Antibody side-chain swaps against an HTH ArsR-type domain-containing protein

The binder, an antibody Fv, covers a surface of this HTH ArsR-type domain-containing protein that runs from a central helix, through a turn and neighboring strands, to the C-terminal helix. All structures and binding effects described here are computed predictions, and none has been measured.

Target sequence: MSSTESPDLTRMRQSADEAGRLLKALGNPDRLLLLCLLSQGESHVGGLEERLGIGQPTLSQQLGVLRREGLVETRKDGKQVYYRISSPQALAVIQTLYRLYCAEDGQ

Starting binder: VH: EVQLVESGGGLVQPGGSLRLSCAASGFNLRYYRIHWVRQAPGKGLEWVASIFRFLDLTYYADSVKGRFTISADTSKNTAYLQMNSLRAEDTAVYYCARMWTLLFPDEDYWGQGTLVTVSS VL: DIQMTQSPSSLSASVGDRVTITCRASQSSSKFLAWYQQKPGKAPKLLIYSTSSLASGVPSRFSGSRSGTDFTLTISSLQPEDFATYYCQQILLESVTFGQGTKVEIK

Computed backbone of the complex, before any changes:
Amino acid sequence: MSSTESPDLTRMRQSADEAGRLLKALGNPDRLLLLCLLSQGESHVGGLEERLGIGQPTLSQQLGVLRREGLVETRKDGKQVYYRISSPQALAVIQTLYRLYCAEDGQ
Amino acid sequence: EVQLVESGGGLVQPGGSLRLSCAASGFNLRYYRIHWVRQAPGKGLEWVASIFRFLDLTYYADSVKGRFTISADTSKNTAYLQMNSLRAEDTAVYYCARMWTLLFPDEDYWGQGTLVTVSS
Amino acid sequence: DIQMTQSPSSLSASVGDRVTITCRASQSSSKFLAWYQQKPGKAPKLLIYSTSSLASGVPSRFSGSRSGTDFTLTISSLQPEDFATYYCQQILLESVTFGQGTKVEIK
């Protein structure tokens, strides 16, 4: 019995590590805003830069973090690279944050 | 309950101006993109403009750039479409909409539409 | 901008028939492709989002799929209430595009 480790405890530790990594990736206002926008439509880098006022190299660095953490993915369309959200977990967290901070009835 | 109600449609002569309103209730318009979509009689849907007031982002279809201006007054929870230099081809029912997103895919809301007729 | 060509422009079918509508998109993302139904005198209603996900309250006889650049809306067994015009939609952050529409007539 002592040799039988609880699968629930092992899974809980792994889940906590994954959640912590996700929360670290989301813990930046620029990255939260980028994900909010990308939940509403795909966009290329130029469109994000022009409209948000987040200049290079900061914009590329923040998109790089999101891509390395698996929160966004890309597709090519001619000369343009379009970004889109690829993480269901990130969407769920951002949805919760949106309801807490941006919902009229939640205030 | 979420509602969008368009108003301000009517008859106007070519070259004239008209302002449409989209009154929102049941949500804070500041935090959601609002779109205008038009439909000419017997024709398909054509997206016209959108606003995301939270980040002050506006976008326009090429067919209306320079003539139409989308705006919003968050204190009145209302979006507007200012239409200038109107042409006969602008005749349509104009809808405002809060369209689905990846964050809220089940939240897709449209108003009833308001008719704009541009003729002599 | 994404160009979308929807076919056919109209069709006539009997109750119980399988109906297929195709939307060809020159550049498209499965995450932001949707199908709308519009009945005469009414605003459009979302049927399918992200290529294949049913919107809330939509009957299971509606389905969506993708093969290459072709996106398909299928009605497996046409019902009298399915008389309507159907539009595909593609969303970019900077623009929204609708297909030309397909009018489905029932006898």
């Amino acid at each position: 019995m002592s040799s039988t480790e609880s699968p629930d405890l092992t899974r809980m530790r792994q889940s906590a590590d994954e959640a912590g990594r996700l929360l670290k990736a989301l813990g930046n206002p620029d990255r939260l805003l980028l994900l909010c926008l990308l939940s509403q439509g795909e966009s290329h880098v130029g469109g994000l830069e022009e409209r948000l006022g987040i200049g290079q190299p900061t914009l590329s660095q923040q998109l790089g973090v999101l891509r390395r953490e698996g929160l966004v993915e890309t597709r090519k369309d001619g000369k343009q690279v379009y970004y889109r959200i690829s993480s269901p977990q990130a969407l769920a967290v951002i949805q919760t944050l949106y309801r807490l901070y941006c919902a009229e009835d939640g205030q | 309950e979420v509602q969008l109600v368009e108003s301000g449609g009517g008859l106007v002569q070519p070259g004239g101006s008209l302002r449409l309103s989209c009154a929102a209730s049941g949500f804070n318009l500041r935090y959601y993109r609002i779109h205008w979509v038009r439909q000419a009689p017997g024709k398909g849907l054509e997206w016209v403009a959108s606003i995301f007031r939270f980040l002050d982002l506006t976008y326009y279809a090429d067919s209306v750039k320079g003539r139409f201006t989308i705006s919003a007054d968050t204190s009145k929870n209302t979006a507007y479409l200012q239409m200038n230099s109107l042409r006969a081809e602008d005749t349509a029912v104009y809808y405002c909409a809060r369209m689905w997103t990846l964050l809220f895919p089940d939240e897709d809301y449209w108003g009833q539409g308001t008719l704009v007729t541009v003729s002599s | 901008d994404i160009q979308m060509t929807q076919s056919p422009s109209s069709l006539s079918a009997s109750v119980g028939d399988r109906v297929t509508i195709t939307c060809r998109a020159s550049q498209s993302s499965s995450k932001f492709l949707a199908w709308y139904q519009q009945k005469p005198g009414k605003a459009p209603k979302l049927l399918i989002y992200s290529t294949s996900s049913l919107a809330s309250g939509v009957p299971s006889r509606f389905s969506g799929s993708r093969s290459g650049t072709d996106f398909t809306l299928t009605i497996s067994s046409l019902q009298p209430e399915d008389f309507a015009t159907y539009y595909c939609q593609q969303i970019l952050l900077e623009s929204v595009t609708f297909g030309q529409g397909t009018k489905v007539e029932i006898k």

Numbering is sequential along each chain and follows no antibody scheme. Each trial is built on and compared with the running best, initially the starting binder, and its swaps carry forward only where stated.

In trial 1, heavy-chain Y31D in CDR-H1 is predicted to diminish binding sharply. Aspartate keeps the backbone hydrogen bond to target Y98 but loses tyrosine's packing against target Y98 and C102. A short, charged side chain probably covers this largely nonpolar patch poorly.

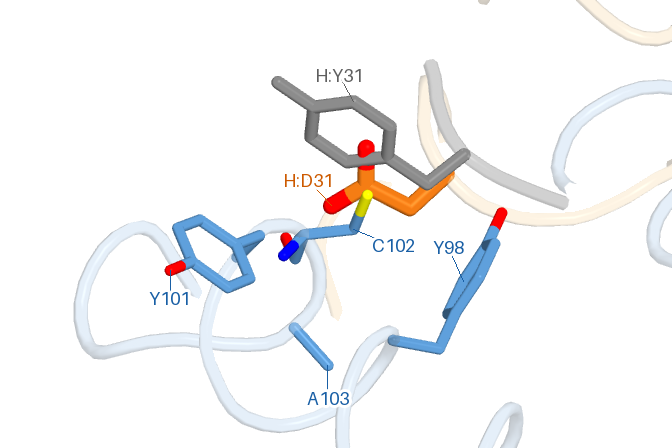
Heavy-chain Y31D near target Y98 and C102, with the old side chain gray, the new one orange and target residues blue. Throughout, dashed lines are the polar contacts of just the one model drawn; the text goes by what most predictions agree on, which may be fewer bonds.

Trial 2, heavy-chain F104S in CDR-H3, underperforms in silico. Phenylalanine lies against Q95, Y98 and R99 on the target's C-terminal helix, whereas serine makes no lasting contact, apparently being too small to reach.

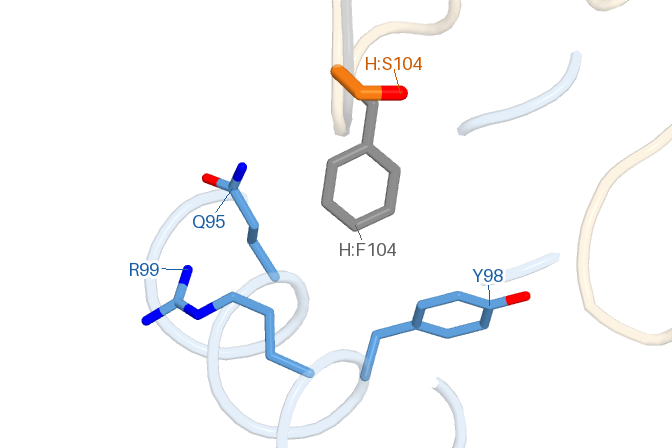
Heavy-chain F104S with target Q95, Y98 and R99.

With heavy-chain F52W + Y59E in trial 3, the modelled interaction gets stronger. In CDR-H2, tryptophan spreads a larger ring over the same target C36, L37 and Q40, while glutamate replaces packing on target R51 with a salt bridge. Nearby, heavy-chain F54 gains contact with target C102, though heavy-chain L55, L57 and T58 each give up an interaction. Either swap could supply the gain, and both enter the running best.

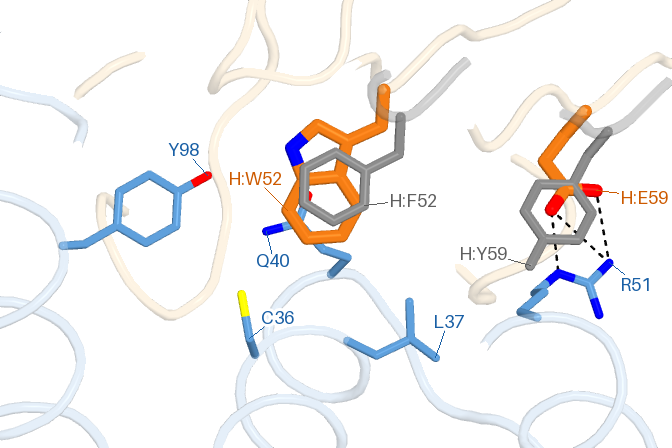
Heavy-chain F52W + Y59E with target C36, L37, Q40 and R51.

Heavy-chain W52L, in trial 4, is computed to be unfavorable. Leucine loses target C36 and only grazes target L37 and Q40, and heavy-chain F54 leaves target C102. New contacts elsewhere do not compensate, suggesting that this site needs a broad aromatic ring.

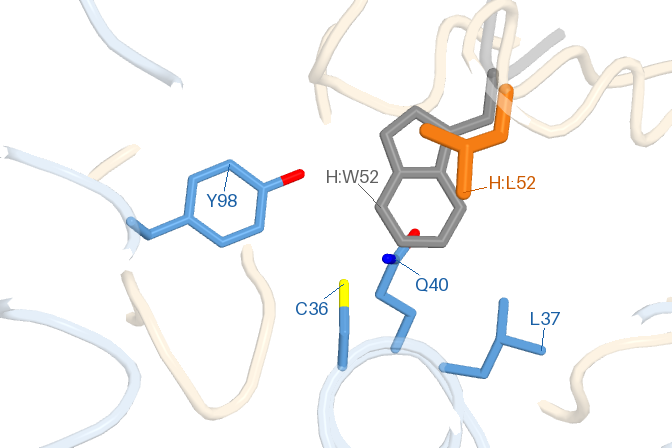
Heavy-chain W52L with target C36, L37 and Q40.

Trial 5 combines heavy-chain E59Y + F104S with light-chain S29L and is expected to give a much weaker binder. The salt bridge to target R51 reverts to packing, serine again loses the C-terminal helix, and leucine in CDR-L1 touches target E42 without the former hydrogen bond. The binder also shifts position. Heavy-chain F104S probably contributes, given trial 2, but the shares cannot be separated.

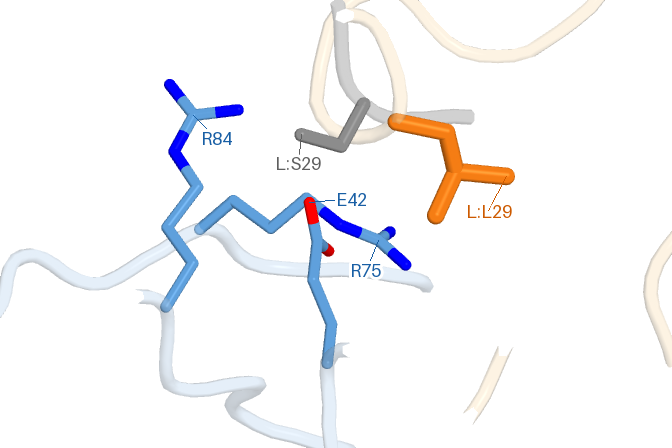
Light-chain S29L with target E42, R75 and R84.

In trial 6, heavy-chain F27W + Y31R + Y32F leaves predicted binding about the same. Tryptophan loses a backbone hydrogen bond to target Q107, while phenylalanine preserves tyrosine's packing on target Y98. Arginine gives up packing on target Y98 but contacts target A103 and hydrogen-bonds to the backbone of target C102. Gains and losses may cancel.

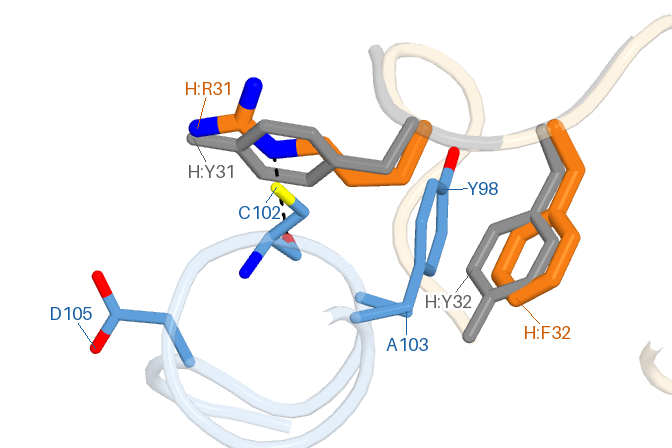
Heavy-chain Y31R + Y32F with target Y98, C102 and A103.

The modelled interaction gets weaker in trial 7, with heavy-chain Y31L + Y32I + W52L. Heavy-chain L31 retains tyrosine's contacts, but I32 only brushes target Y98, and heavy-chain L52 again loses its hold on the central helix. That last swap, already tested alone, could account for the decline.

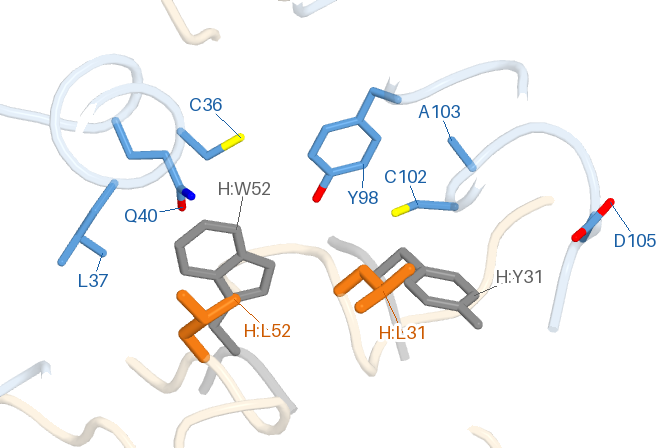
Heavy-chain Y31L + W52L with target C36, L37, Q40, Y98 and C102.

Trial 8, heavy-chain L55E with light-chain F32Y, is predicted to diminish binding. Glutamate puts a charge near target L33, where leucine made only glancing nonpolar contacts. Tyrosine hydrogen-bonds to the backbone of target L38 and reaches target R84, but loses phenylalanine's packing on target S39 and Q40. Either change could be costly.

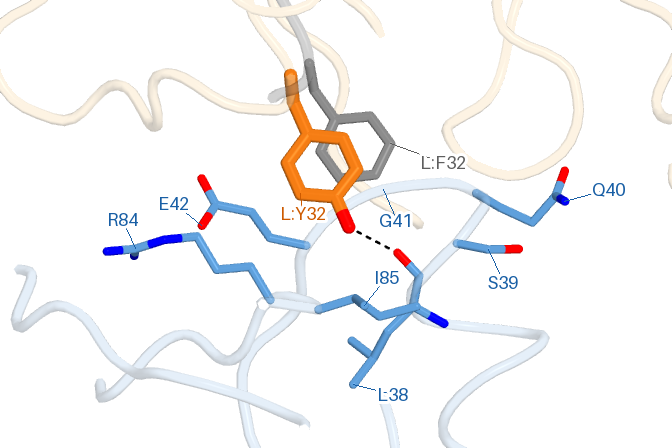
Light-chain F32Y with target L38 through E42 and R84.

Light-chain L93F in CDR-L3, in trial 9, outperforms in silico. Phenylalanine keeps the backbone pairing with target E42 and the packing on target L37 and R51, and trades target S43 for Q40 and G41. Its flat ring plausibly fits better against the turn, where glycine leaves the backbone exposed. The swap joins the running best.

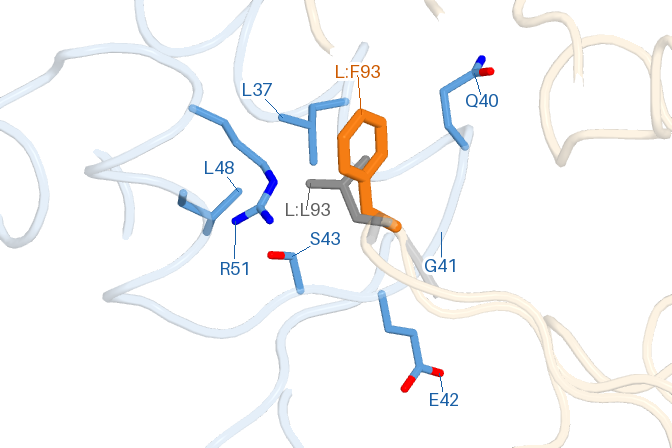
Light-chain L93F with target L37, Q40, G41, E42, S43 and R51.

In trial 10, heavy-chain Y31R + T101N with light-chain K31T is predicted to boost binding. Arginine again trades packing on target Y98 for a hydrogen bond to the backbone of target C102, and now lies against target E104, whose acidity may suit it. Asparagine in CDR-H3 adds a hydrogen bond to target Q40, where threonine only packed, and heavy-chain R33 gains one to that residue's backbone. Light-chain T31, like the lysine before it, hardly meets the target. No swap is isolated, and all three carry forward.

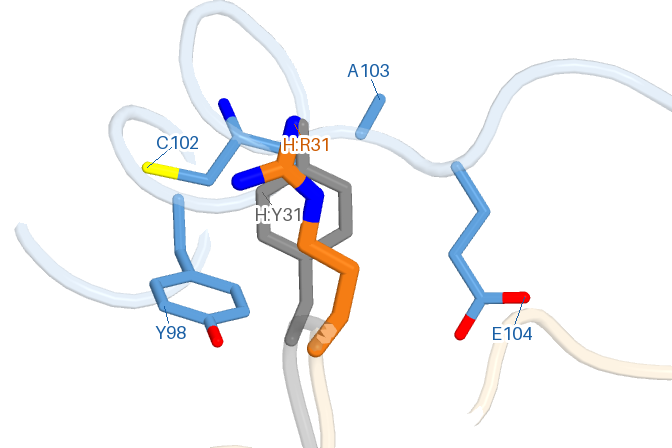
Heavy-chain Y31R with target Y98, C102, A103 and E104.

Trial 11, heavy-chain Y32D + L57F with light-chain E94Q, is computed to be unfavorable. Aspartate loses tyrosine's contact with target E104, possibly through charge repulsion. Glutamine in CDR-L3 forfeits a salt bridge to target R51 and hydrogen-bonds to target H44 in place of S43. These losses seem to outweigh phenylalanine's added packing on target L37 and L52.

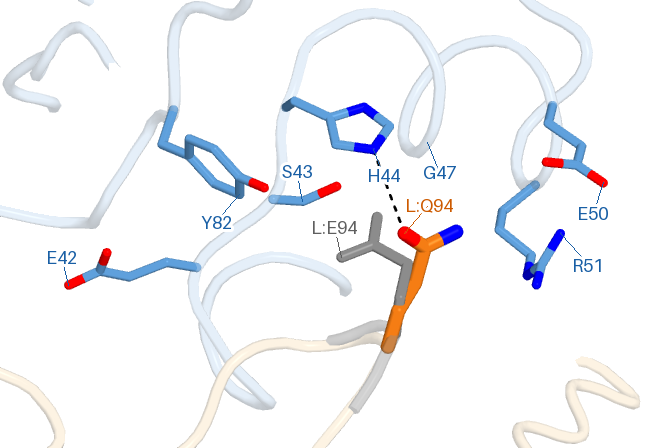
Light-chain E94Q with target S43, H44 and R51.

Heavy-chain L103H with light-chain T31W, in trial 12, is expected to yield a weaker binder. Histidine keeps leucine's contacts with target S39, I94 and Y98 but loses Q95, and heavy-chain N101 no longer hydrogen-bonds to target Q40. Tryptophan gains a hydrogen bond to the backbone of target I85 and packs on target S86, P88 and L91. A polar ring may suit leucine's hydrophobic site poorly, though tryptophan's bulk could also interfere.

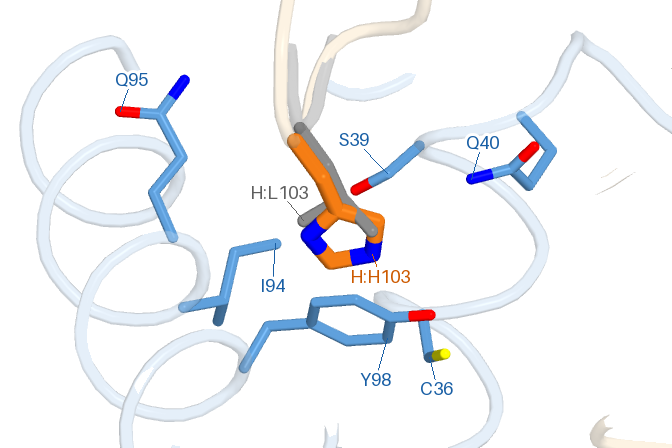
Heavy-chain L103H with target S39, I94, Q95 and Y98.

For heavy-chain F27M in trial 13, the modelled interaction is essentially unchanged. Phenylalanine only skims target E104 and Q107, so little seems to be lost when methionine makes no persistent contact.

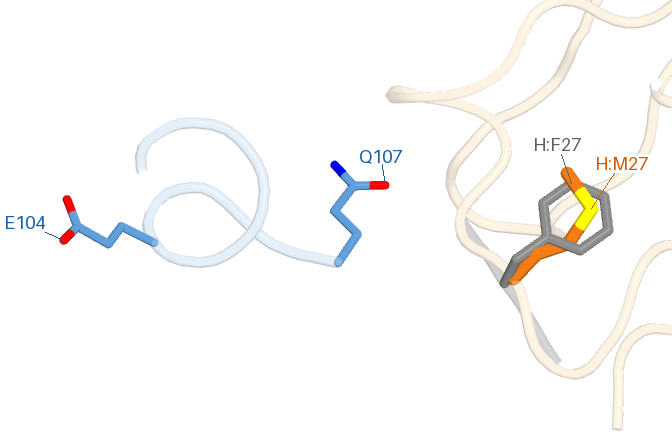
Heavy-chain F27M with target E104 and Q107.

Trial 14, heavy-chain Y32W with light-chain F32Y, performs about as well as the running best in silico. Tryptophan loosens the contact with target E104. Tyrosine hydrogen-bonds to the backbones of target L38 and I85, but packing on target S39 and Q40 goes, as does the hydrogen bond from heavy-chain N101. This hints that heavy-chain L55E was the liability in trial 8, although the backgrounds differ.

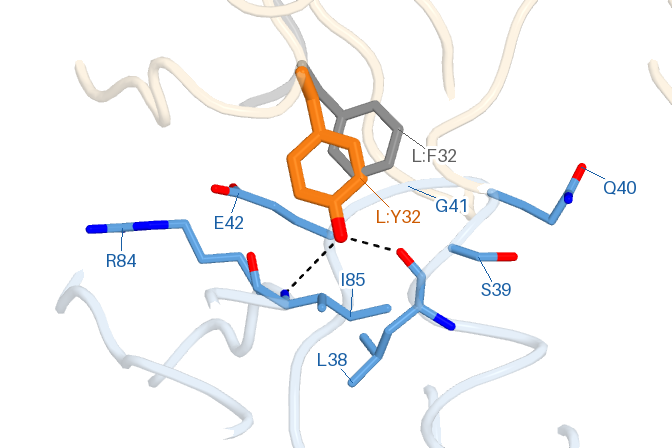
Light-chain F32Y with target L38 through E42, R84 and I85.

In trial 15, heavy-chain F27I + L103G underperforms in silico. Isoleucine stays peripheral. Glycine makes a backbone hydrogen bond to target Q95 but removes all of leucine's packing, and heavy-chain R33 and N101 lose their hydrogen bonds to target Q40. Since heavy-chain position 27 tolerated methionine, the missing leucine is the likelier cause.

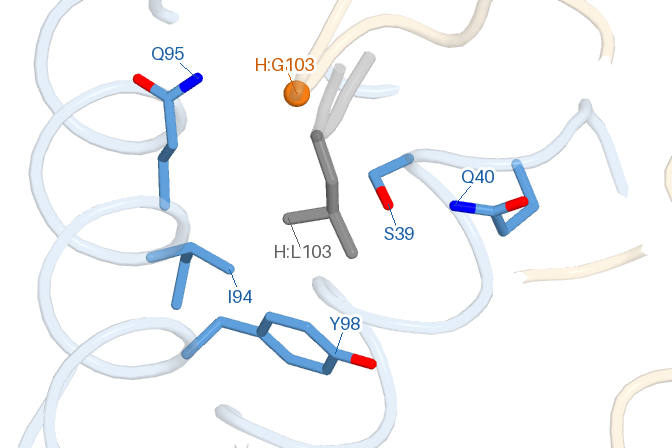
Heavy-chain L103G with target S39, Q40, I94, Q95 and Y98.

With heavy-chain Y32D + N101L and light-chain L92F in trial 16, the modelled interaction gets far weaker. Aspartate again loses target E104, and leucine touches target Q40 without asparagine's hydrogen bond. Heavy-chain R31, R33 and L102 also lose hydrogen bonds to the target backbone. Phenylalanine keeps the old contacts with target E42 and Y82, so the disrupted polar network is the more evident explanation, though no swap is isolated.

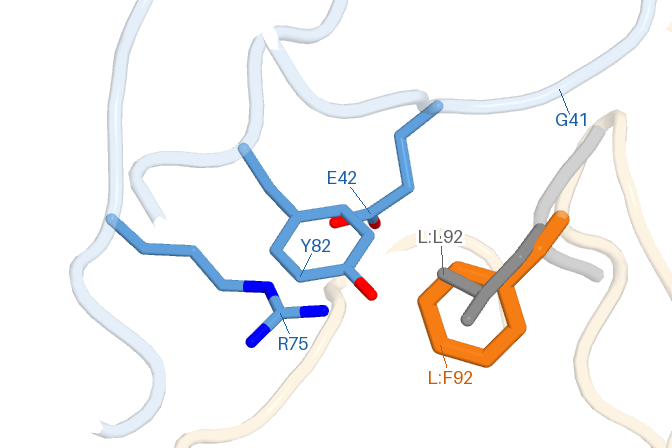
Light-chain L92F with target E42, R75 and Y82.

The best design overall comes from trial 10 and carries heavy-chain Y31R + F52W + Y59E + T101N and light-chain K31T + L93F. It is expected to be a much stronger binder than the starting design, and its interface is modelled with confidence.

Final binder: VH: EVQLVESGGGLVQPGGSLRLSCAASGFNLRRYRIHWVRQAPGKGLEWVASIWRFLDLTEYADSVKGRFTISADTSKNTAYLQMNSLRAEDTAVYYCARMWNLLFPDEDYWGQGTLVTVSS VL: DIQMTQSPSSLSASVGDRVTITCRASQSSSTFLAWYQQKPGKAPKLLIYSTSSLASGVPSRFSGSRSGTDFTLTISSLQPEDFATYYCQQILFESVTFGQGTKVEIK

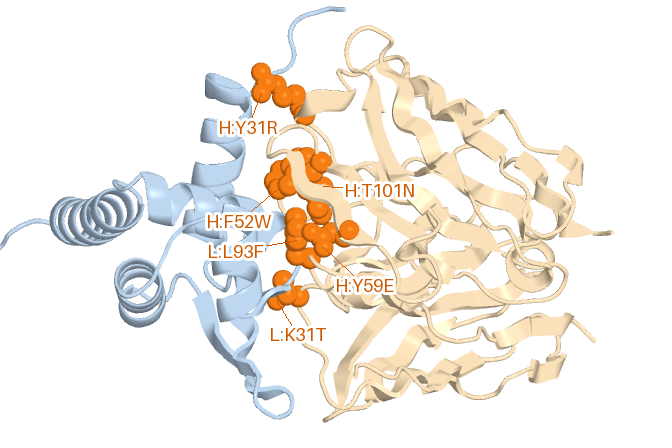
The final complex, with the target pale blue, the binder pale orange and side chains that differ from the start as orange spheres.

The predictions favor a binder that covers both the target's turn and its C-terminal helix. The clearest preferences are large aromatics: tryptophan at heavy-chain 52 against target C36 and Q40, and phenylalanine at light-chain 93 over target L37, Q40 and G41 and at heavy-chain 104 against target Y98. Heavy-chain 103 appears to need a hydrophobic side chain such as leucine beside target I94. Backbone pairing of heavy-chain L102 with target S39, and of light-chain F93 with target E42, holds the loops alongside the turn.

With less certainty, since these were tested in combinations, the predictions favor acidic residues at heavy-chain 59 and light-chain 94 facing target R51, asparagine at heavy-chain 101 for target Q40, and arginine at heavy-chain 31 near target C102 and E104. Heavy-chain 27 appears tolerant. The changes to avoid are shrinking the hydrophobic anchors, placing aspartate at heavy-chain 31 or probably 32, and disturbing the hydrogen bonds around target S39 and Q40.